A minibinder against Thermomicrobia shikimate kinase

A histidine on a helix of the target, shikimate kinase from Thermomicrobia, sits where two helices of a 68-residue minibinder meet the enzyme's surface. All structures here are computed, and every effect on binding is a judgement from a model of the interface, not a measurement.

Target sequence: MKIALVGGCGSGKTTIAAELKRAGHDAYIVGQEHSEVRTLWAVRSPEAVVYLHVTLDAVRERRGEHWPGWLYKKQQQRLKNAYEAADVLVNTAEQTVEESVEAILAMFPGDGDHESSAD

Starting binder: PPSPEELEELEELEEEIENLIEEVEKKDPETARILRIILNFVITSGNLIKYKVFLDIVAKILIKLAAQ

Co-folded model of the target and the binder:
Amino acid sequence: MKIALVGGCGSGKTTIAAELKRAGHDAYIVGQEHSEVRTLWAVRSPEAVVYLHVTLDAVRERRGEHWPGWLYKKQQQRLKNAYEAADVLVNTAEQTVEESVEAILAMFPGDGDHESSAD
Amino acid sequence: PPSPEELEELEELEEEIENLIEEVEKKDPETARILRIILNFVITSGNLIKYKVFLDIVAKILIKLAAQ
């Protein structure tokens, strides 16, 4: 399954994508938080969109207590359309990367997850 | 000099831009060839702002091609 991952800085997007790829999913990150193109998340025709939510407090814990609030706010504005369109929302502020990966894997048992009915 | 996090962002943006150019190539191979040449200049710059601007340029081209 082609899975687009979106989320602001500090959401764990890169690590989660890498773990989903190790599990065999066609997962990729989208730099929507850096982009003024409102529909960037859609341009590769993903079969699913996963939104990785992060709070300013969590970003500051992960990237530094002085992480700019204006930057967090700007990234949230760039992510708004992706948030509204997402098939799955994962609150990365409240869980580990491993818990986030497990939650996503539970939602997408497709080609990347082995579905052997011939067993 | 870029932080480890910024270096990771540069690598992520490069991969994303390459994947978008692959989508452009499916509809317009000549444009994709030109975009790859420009991408090499963007990568050589090491400048995060240039990566972000180029990402948006490639995305807009792909959106236009997809609307045809």

On the binder's first helix, Glu9 and Leu13 meet that histidine, His34, while Glu12 reaches target Thr14 and Ile29, Glu16 reaches Val30 and Gly31, and Asn19 and Leu20 lie against Arg44. The third helix covers target His34 through Val37, along with Leu40 and Val43. Each trial modifies the incumbent, the best design so far.

The first trial, p.Ile63Leu on the third helix, is predicted to destabilize the complex. Both isomers rest against target Val43, so the contacts do not explain the difference. Ile63 stays.

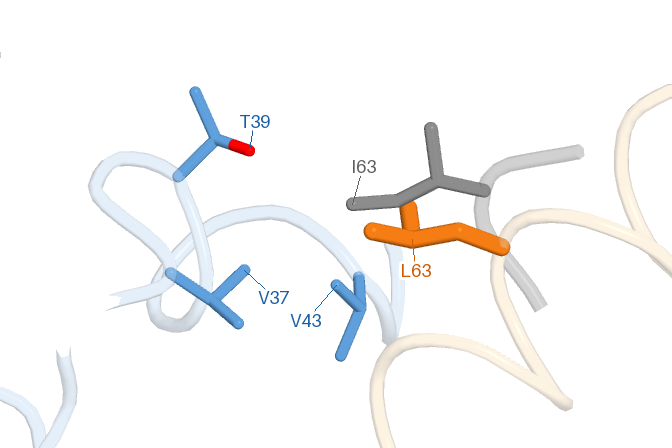
The p.Ile63Leu substitution, with the old side chain gray, the new one orange, and target Val37, Thr39 and Val43 blue. In every panel, a dashed line is a polar contact in that particular model; the discussion ignores those that don't recur across predictions.

With p.Glu12Trp/p.Glu16Tyr on the first helix, the prediction is strong destabilization. Glu12 hydrogen-bonds to target Thr14 and Glu16 to the backbone of Gly31, whereas the variant cannot be placed reliably. Bulky rings may suit these polar partners poorly, though neither substitution can be blamed alone.

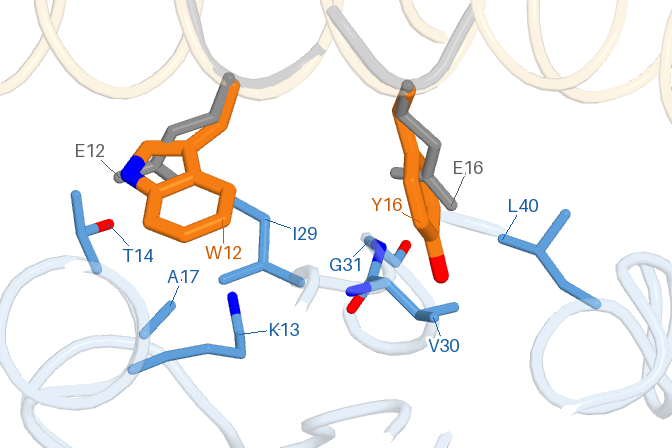
The p.Glu12Trp/p.Glu16Tyr variant overlaid on the earlier pose, near target Thr14, Ile29, Val30 and Gly31.

On the same helix, p.Leu13Glu is predicted to destabilize the complex severely. Leucine lies against target His34, and with glutamate the model finds no dependable arrangement. Partly burying a carboxylate in place of hydrocarbon is a plausible cost.

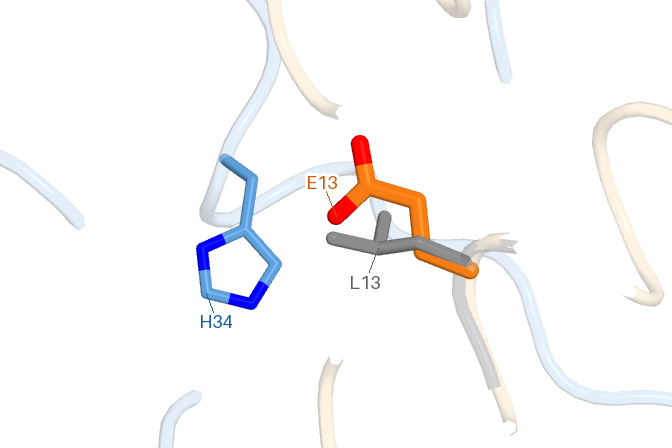
The p.Leu13Glu variant overlaid on the earlier pose, beside target His34.

Further along, p.Leu20Lys brings a large predicted loss of stability. Leu20 leans on target Arg44, so lysine would probably bring positive charges together, although the variant's placement is too uncertain to show this.

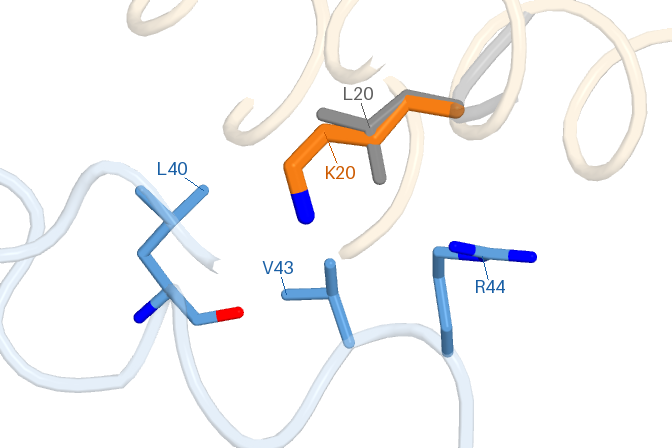
The p.Leu20Lys variant overlaid on the earlier pose, with target Leu40, Val43 and Arg44.

Shortening a first-helix acid with p.Glu23Asp leaves predicted stability about the same. Glutamate only grazes target Arg44, while aspartate forms a salt bridge with it. Ion pairs at an interface's edge often gain little over hydration, which may apply here. The starting design remains the incumbent.

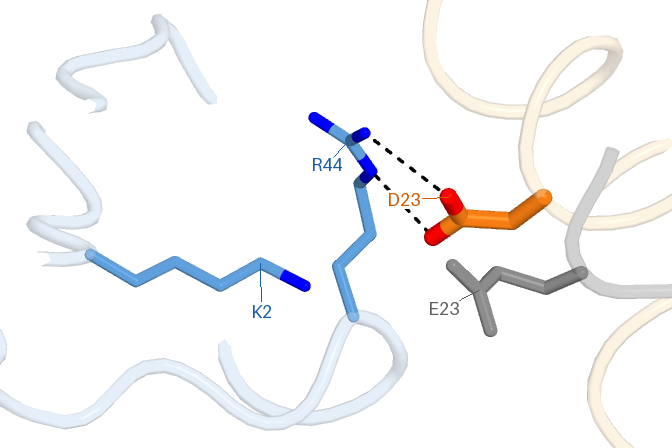
The p.Glu23Asp substitution, with target Lys2 and Arg44.

The first-helix pair p.Glu8Met/p.Glu16Leu is expected to destabilize the complex greatly. Glu8 hardly reaches target Thr14, but Glu16 contacts Val30 and makes a hydrogen bond to Gly31 that a leucine side chain cannot. That makes position 16 the likelier cause, but it is not tested alone and the variant has no trustworthy pose.

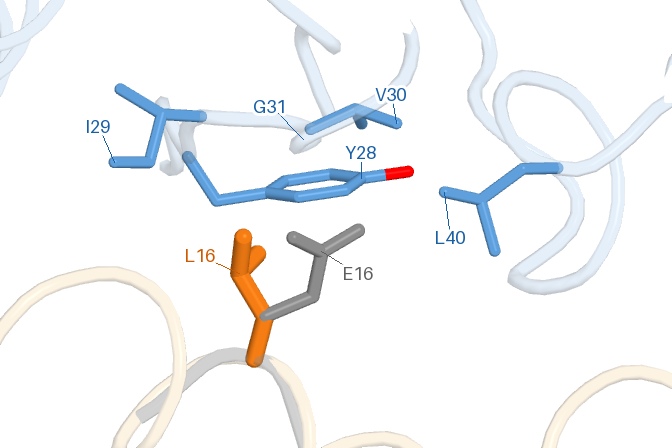
The p.Glu16Leu substitution overlaid on the earlier pose, near target Ile29, Val30 and Gly31.

Near the end of the third helix, p.Ala66Lys is predicted to stabilize the complex and gives a new incumbent. Alanine makes no consistent contact, whereas lysine hydrogen-bonds to the backbone of target Val43 and to Ser45. Its length and terminal amine appear to extend the interface, outweighing the loss of binder Glu9's hydrogen bond to target His34.

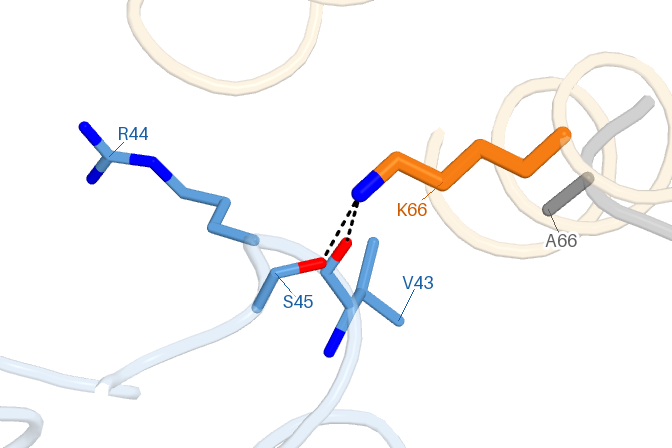
The p.Ala66Lys substitution, with target Val43, Arg44 and Ser45.

Changing both contacting helices with p.Leu13Asn/p.Asp56Glu sharply destabilizes the modelled complex. In the incumbent, Leu13 touches target His34, and Asp56 hydrogen-bonds to Ser35 and the Glu36 backbone in the adjoining target loop. The variant's position is unresolved. Added polarity at 13, extra length at 56, or both could be responsible.

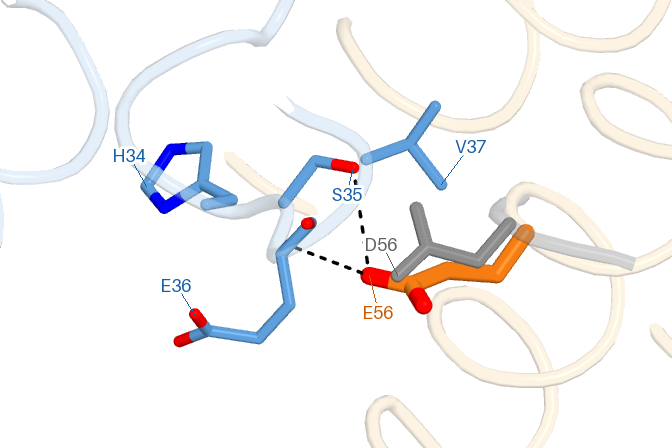
The p.Asp56Glu substitution, with target His34, Ser35, Glu36 and Val37.

A charge reversal on the third helix, p.Lys52Glu, is predicted to stabilize the complex and joins Lys66 in the incumbent. Lysine simply rests against target His34. Glutamate keeps that contact, hydrogen-bonds to the histidine and forms a salt bridge with target Arg78, suggesting that an acid better complements this basic patch. Binder Leu48 now meets His34 too, and binder Glu9 regains its hydrogen bond there, although it comes close to the like charge of target Glu33.

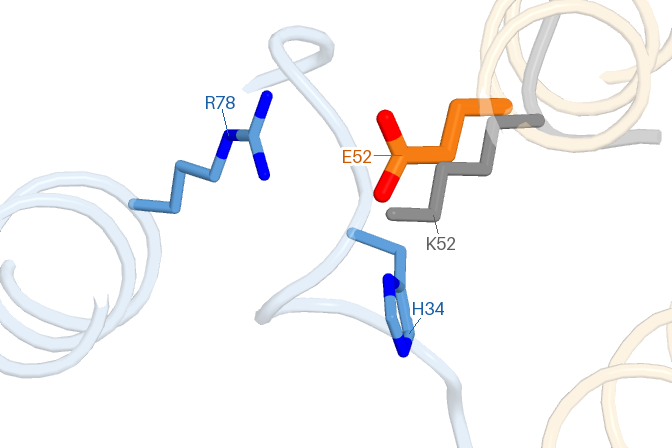
The p.Lys52Glu substitution, with target His34 and Arg78.

One turn along, p.Asp56Lys is computed to be strongly destabilizing. Lysine still touches target Val37 but loses the hydrogen bonds to Ser35 and Glu36, and binder Leu48 leaves His34. New salt bridges from binder Glu8 and Glu12 to target Arg63 and Lys13, respectively, do not compensate. The loop seems to need a hydrogen-bond acceptor here, and lysine's amine is a donor.

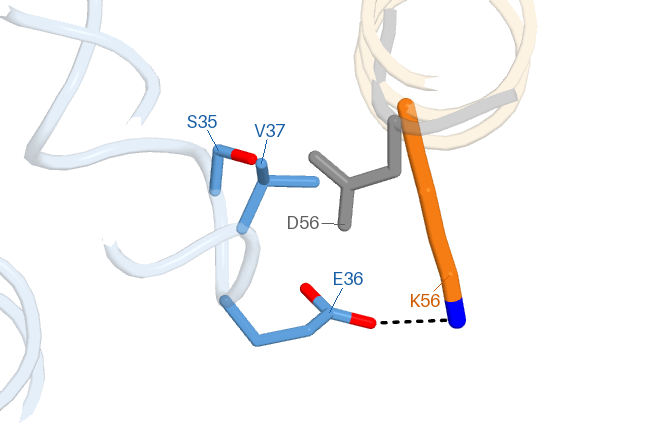
The p.Asp56Lys substitution, with target Ser35, Glu36 and Val37.

The trial of p.Lys27Tyr on the first helix makes essentially no difference to predicted stability. Neither side chain engages the target in a sustained way, and Lys27 stays.

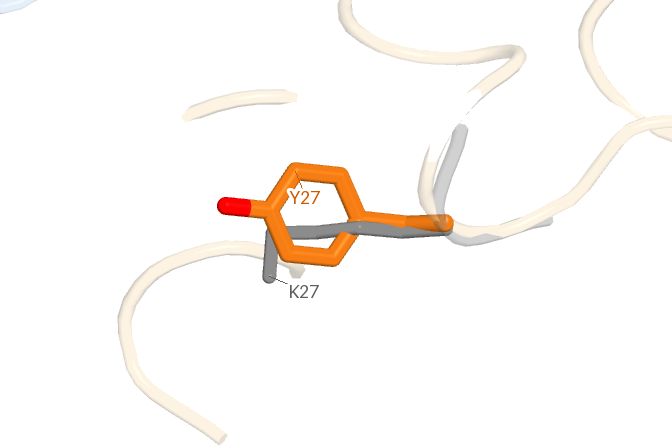
The p.Lys27Tyr substitution, with no target residue near enough to draw.

For p.Leu13Lys, the model predicts a less stable complex. Where leucine sits against target His34, lysine only brushes it and Gly31. Binder Glu9 also loses its hydrogen bond to His34, and binder Glu5 its contact with target Arg63. A flexible, charged chain is apparently a poor replacement for leucine's compact nonpolar surface.

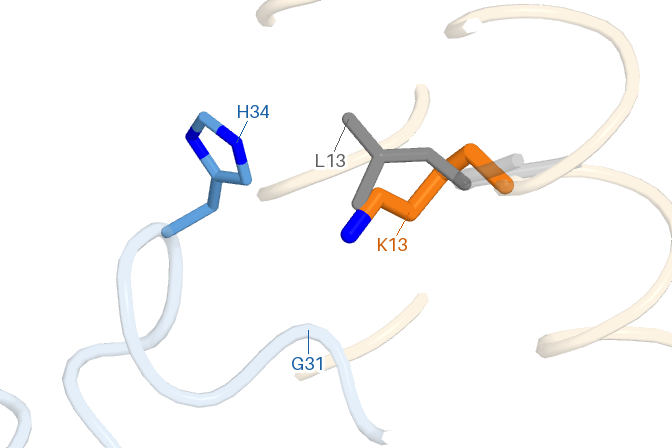
The p.Leu13Lys substitution, with target Gly31 and His34.

At the same position, p.Leu13Phe is predicted to destabilize the complex heavily. The ring still contacts target His34, but binder Leu48 loses that histidine and binder Glu12 loses target Ile29. Hydrophobicity alone seems insufficient, perhaps because the larger, flat side chain disturbs how the helices seat.

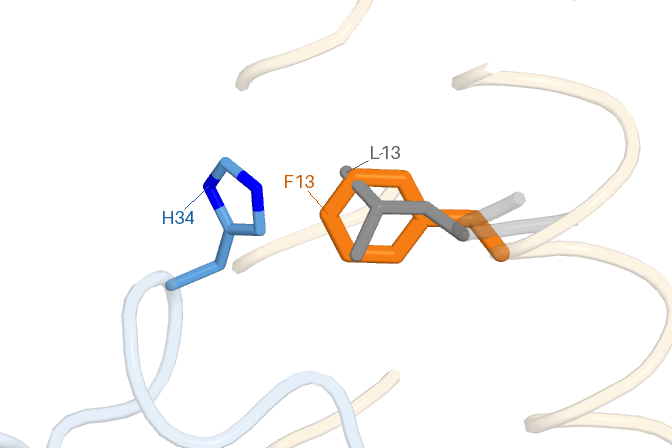
The p.Leu13Phe substitution beside target His34.

Predicted stability is little changed by p.Asn19Leu/p.Leu20Val. Leu19 lies against target Arg44 as asparagine does, while the shorter Val20 scarcely reaches it. Binder Glu5 and Leu48 lose their contacts, but Glu9 is no longer close to target Glu33. This patch seems to tolerate uncharged replacements, at least in this pairing, and the incumbent stands.

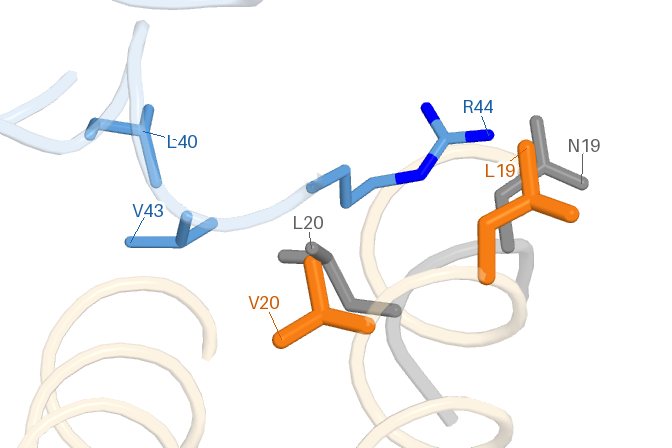
The p.Asn19Leu/p.Leu20Val substitutions, with target Leu40, Val43 and Arg44.

Together, p.Leu10Met/p.Ala59Thr are predicted to stabilize the complex, and both are carried forward. Position 10 on the first helix has no regular target contact before or after. On the third helix, Thr59 keeps alanine's contact with target Val37 and adds Leu40. Binder Glu9 loses both its hydrogen bond to target His34 and its proximity to Glu33. Fuller packing by threonine is a reasonable explanation, but a contribution from methionine cannot be excluded.

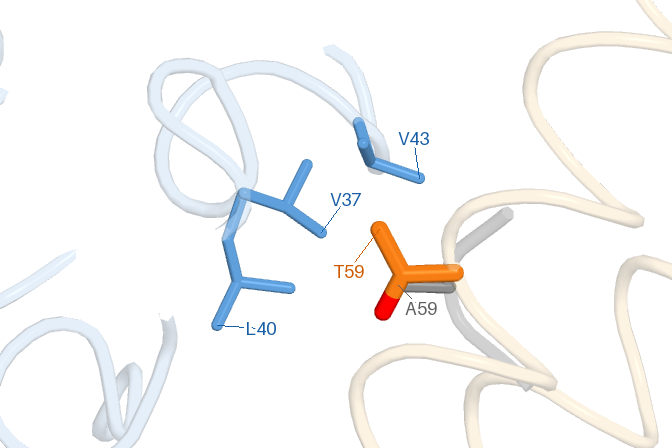
The p.Ala59Thr substitution, with target Val37, Leu40 and Val43.

On the first helix, p.Glu9Leu produces a large predicted destabilization. Glutamate rests against target His34, whereas leucine contacts target Cys9 instead, and binder Leu48 also comes off the histidine. Even without its hydrogen bond, Glu9 seems to help hold the binder around His34.

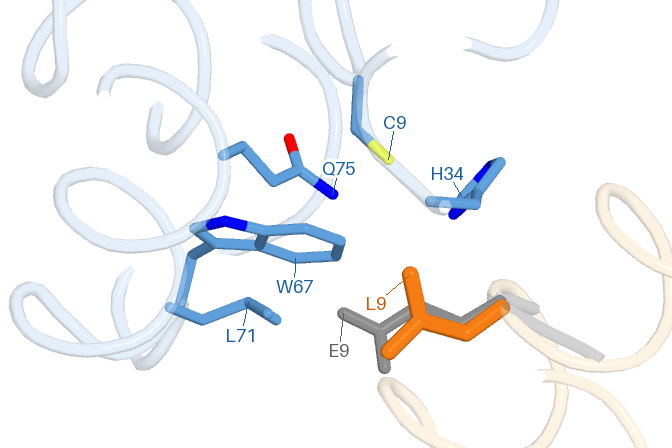
The p.Glu9Leu substitution with the old binder overlaid on the new pose, near target Cys9, His34 and Trp67.

The best design is therefore p.Leu10Met/p.Lys52Glu/p.Ala59Thr/p.Ala66Lys. Its interface is modelled with confidence, and its complex is predicted to be far more stable than the starting one.

Final binder: PPSPEELEEMEELEEEIENLIEEVEKKDPETARILRIILNFVITSGNLIKYEVFLDIVTKILIKLKAQ

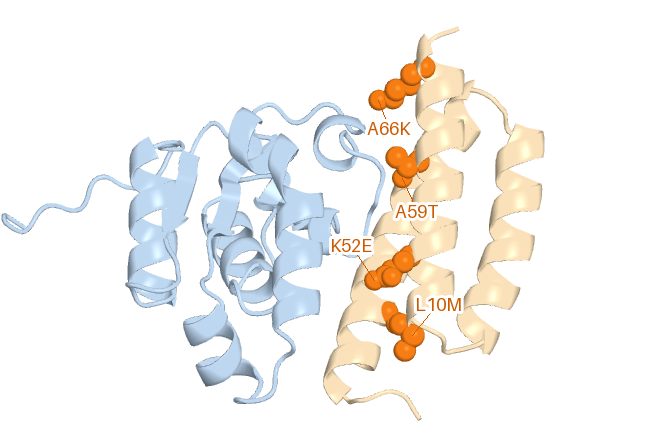
The whole final complex, with the target pale blue, the binder pale orange and the side chains that differ from the start as orange spheres.

Against this target, the predictions favor surrounding His34 with binder Glu9, Leu13, Leu48 and Glu52. Position 13 prefers leucine to the charged or aromatic alternatives tried, and position 52 prefers an acid that hydrogen-bonds to the histidine. Binder Asp56 supplies a short acceptor for target Ser35 and the Glu36 backbone, and Lys66 a long donor for the Val43 backbone. The links to target Arg78 and Ser45 are not evident in the final model, so they are less certain guides.

The favored third helix also covers target Val37, Leu40 and Val43 with Leu55, Thr59, Lys60, Leu62 and Ile63, with Thr59 supported only alongside Met10. The first helix keeps Glu12 and Glu16 for target Thr14 and Gly31, and uncharged side chains at 19 and 20 against Arg44. The predictions argue against lysine at binder positions 13, 20 or 56, glutamate or phenylalanine at 13, leucine at 9 or 63, and paired aromatics at 12 and 16.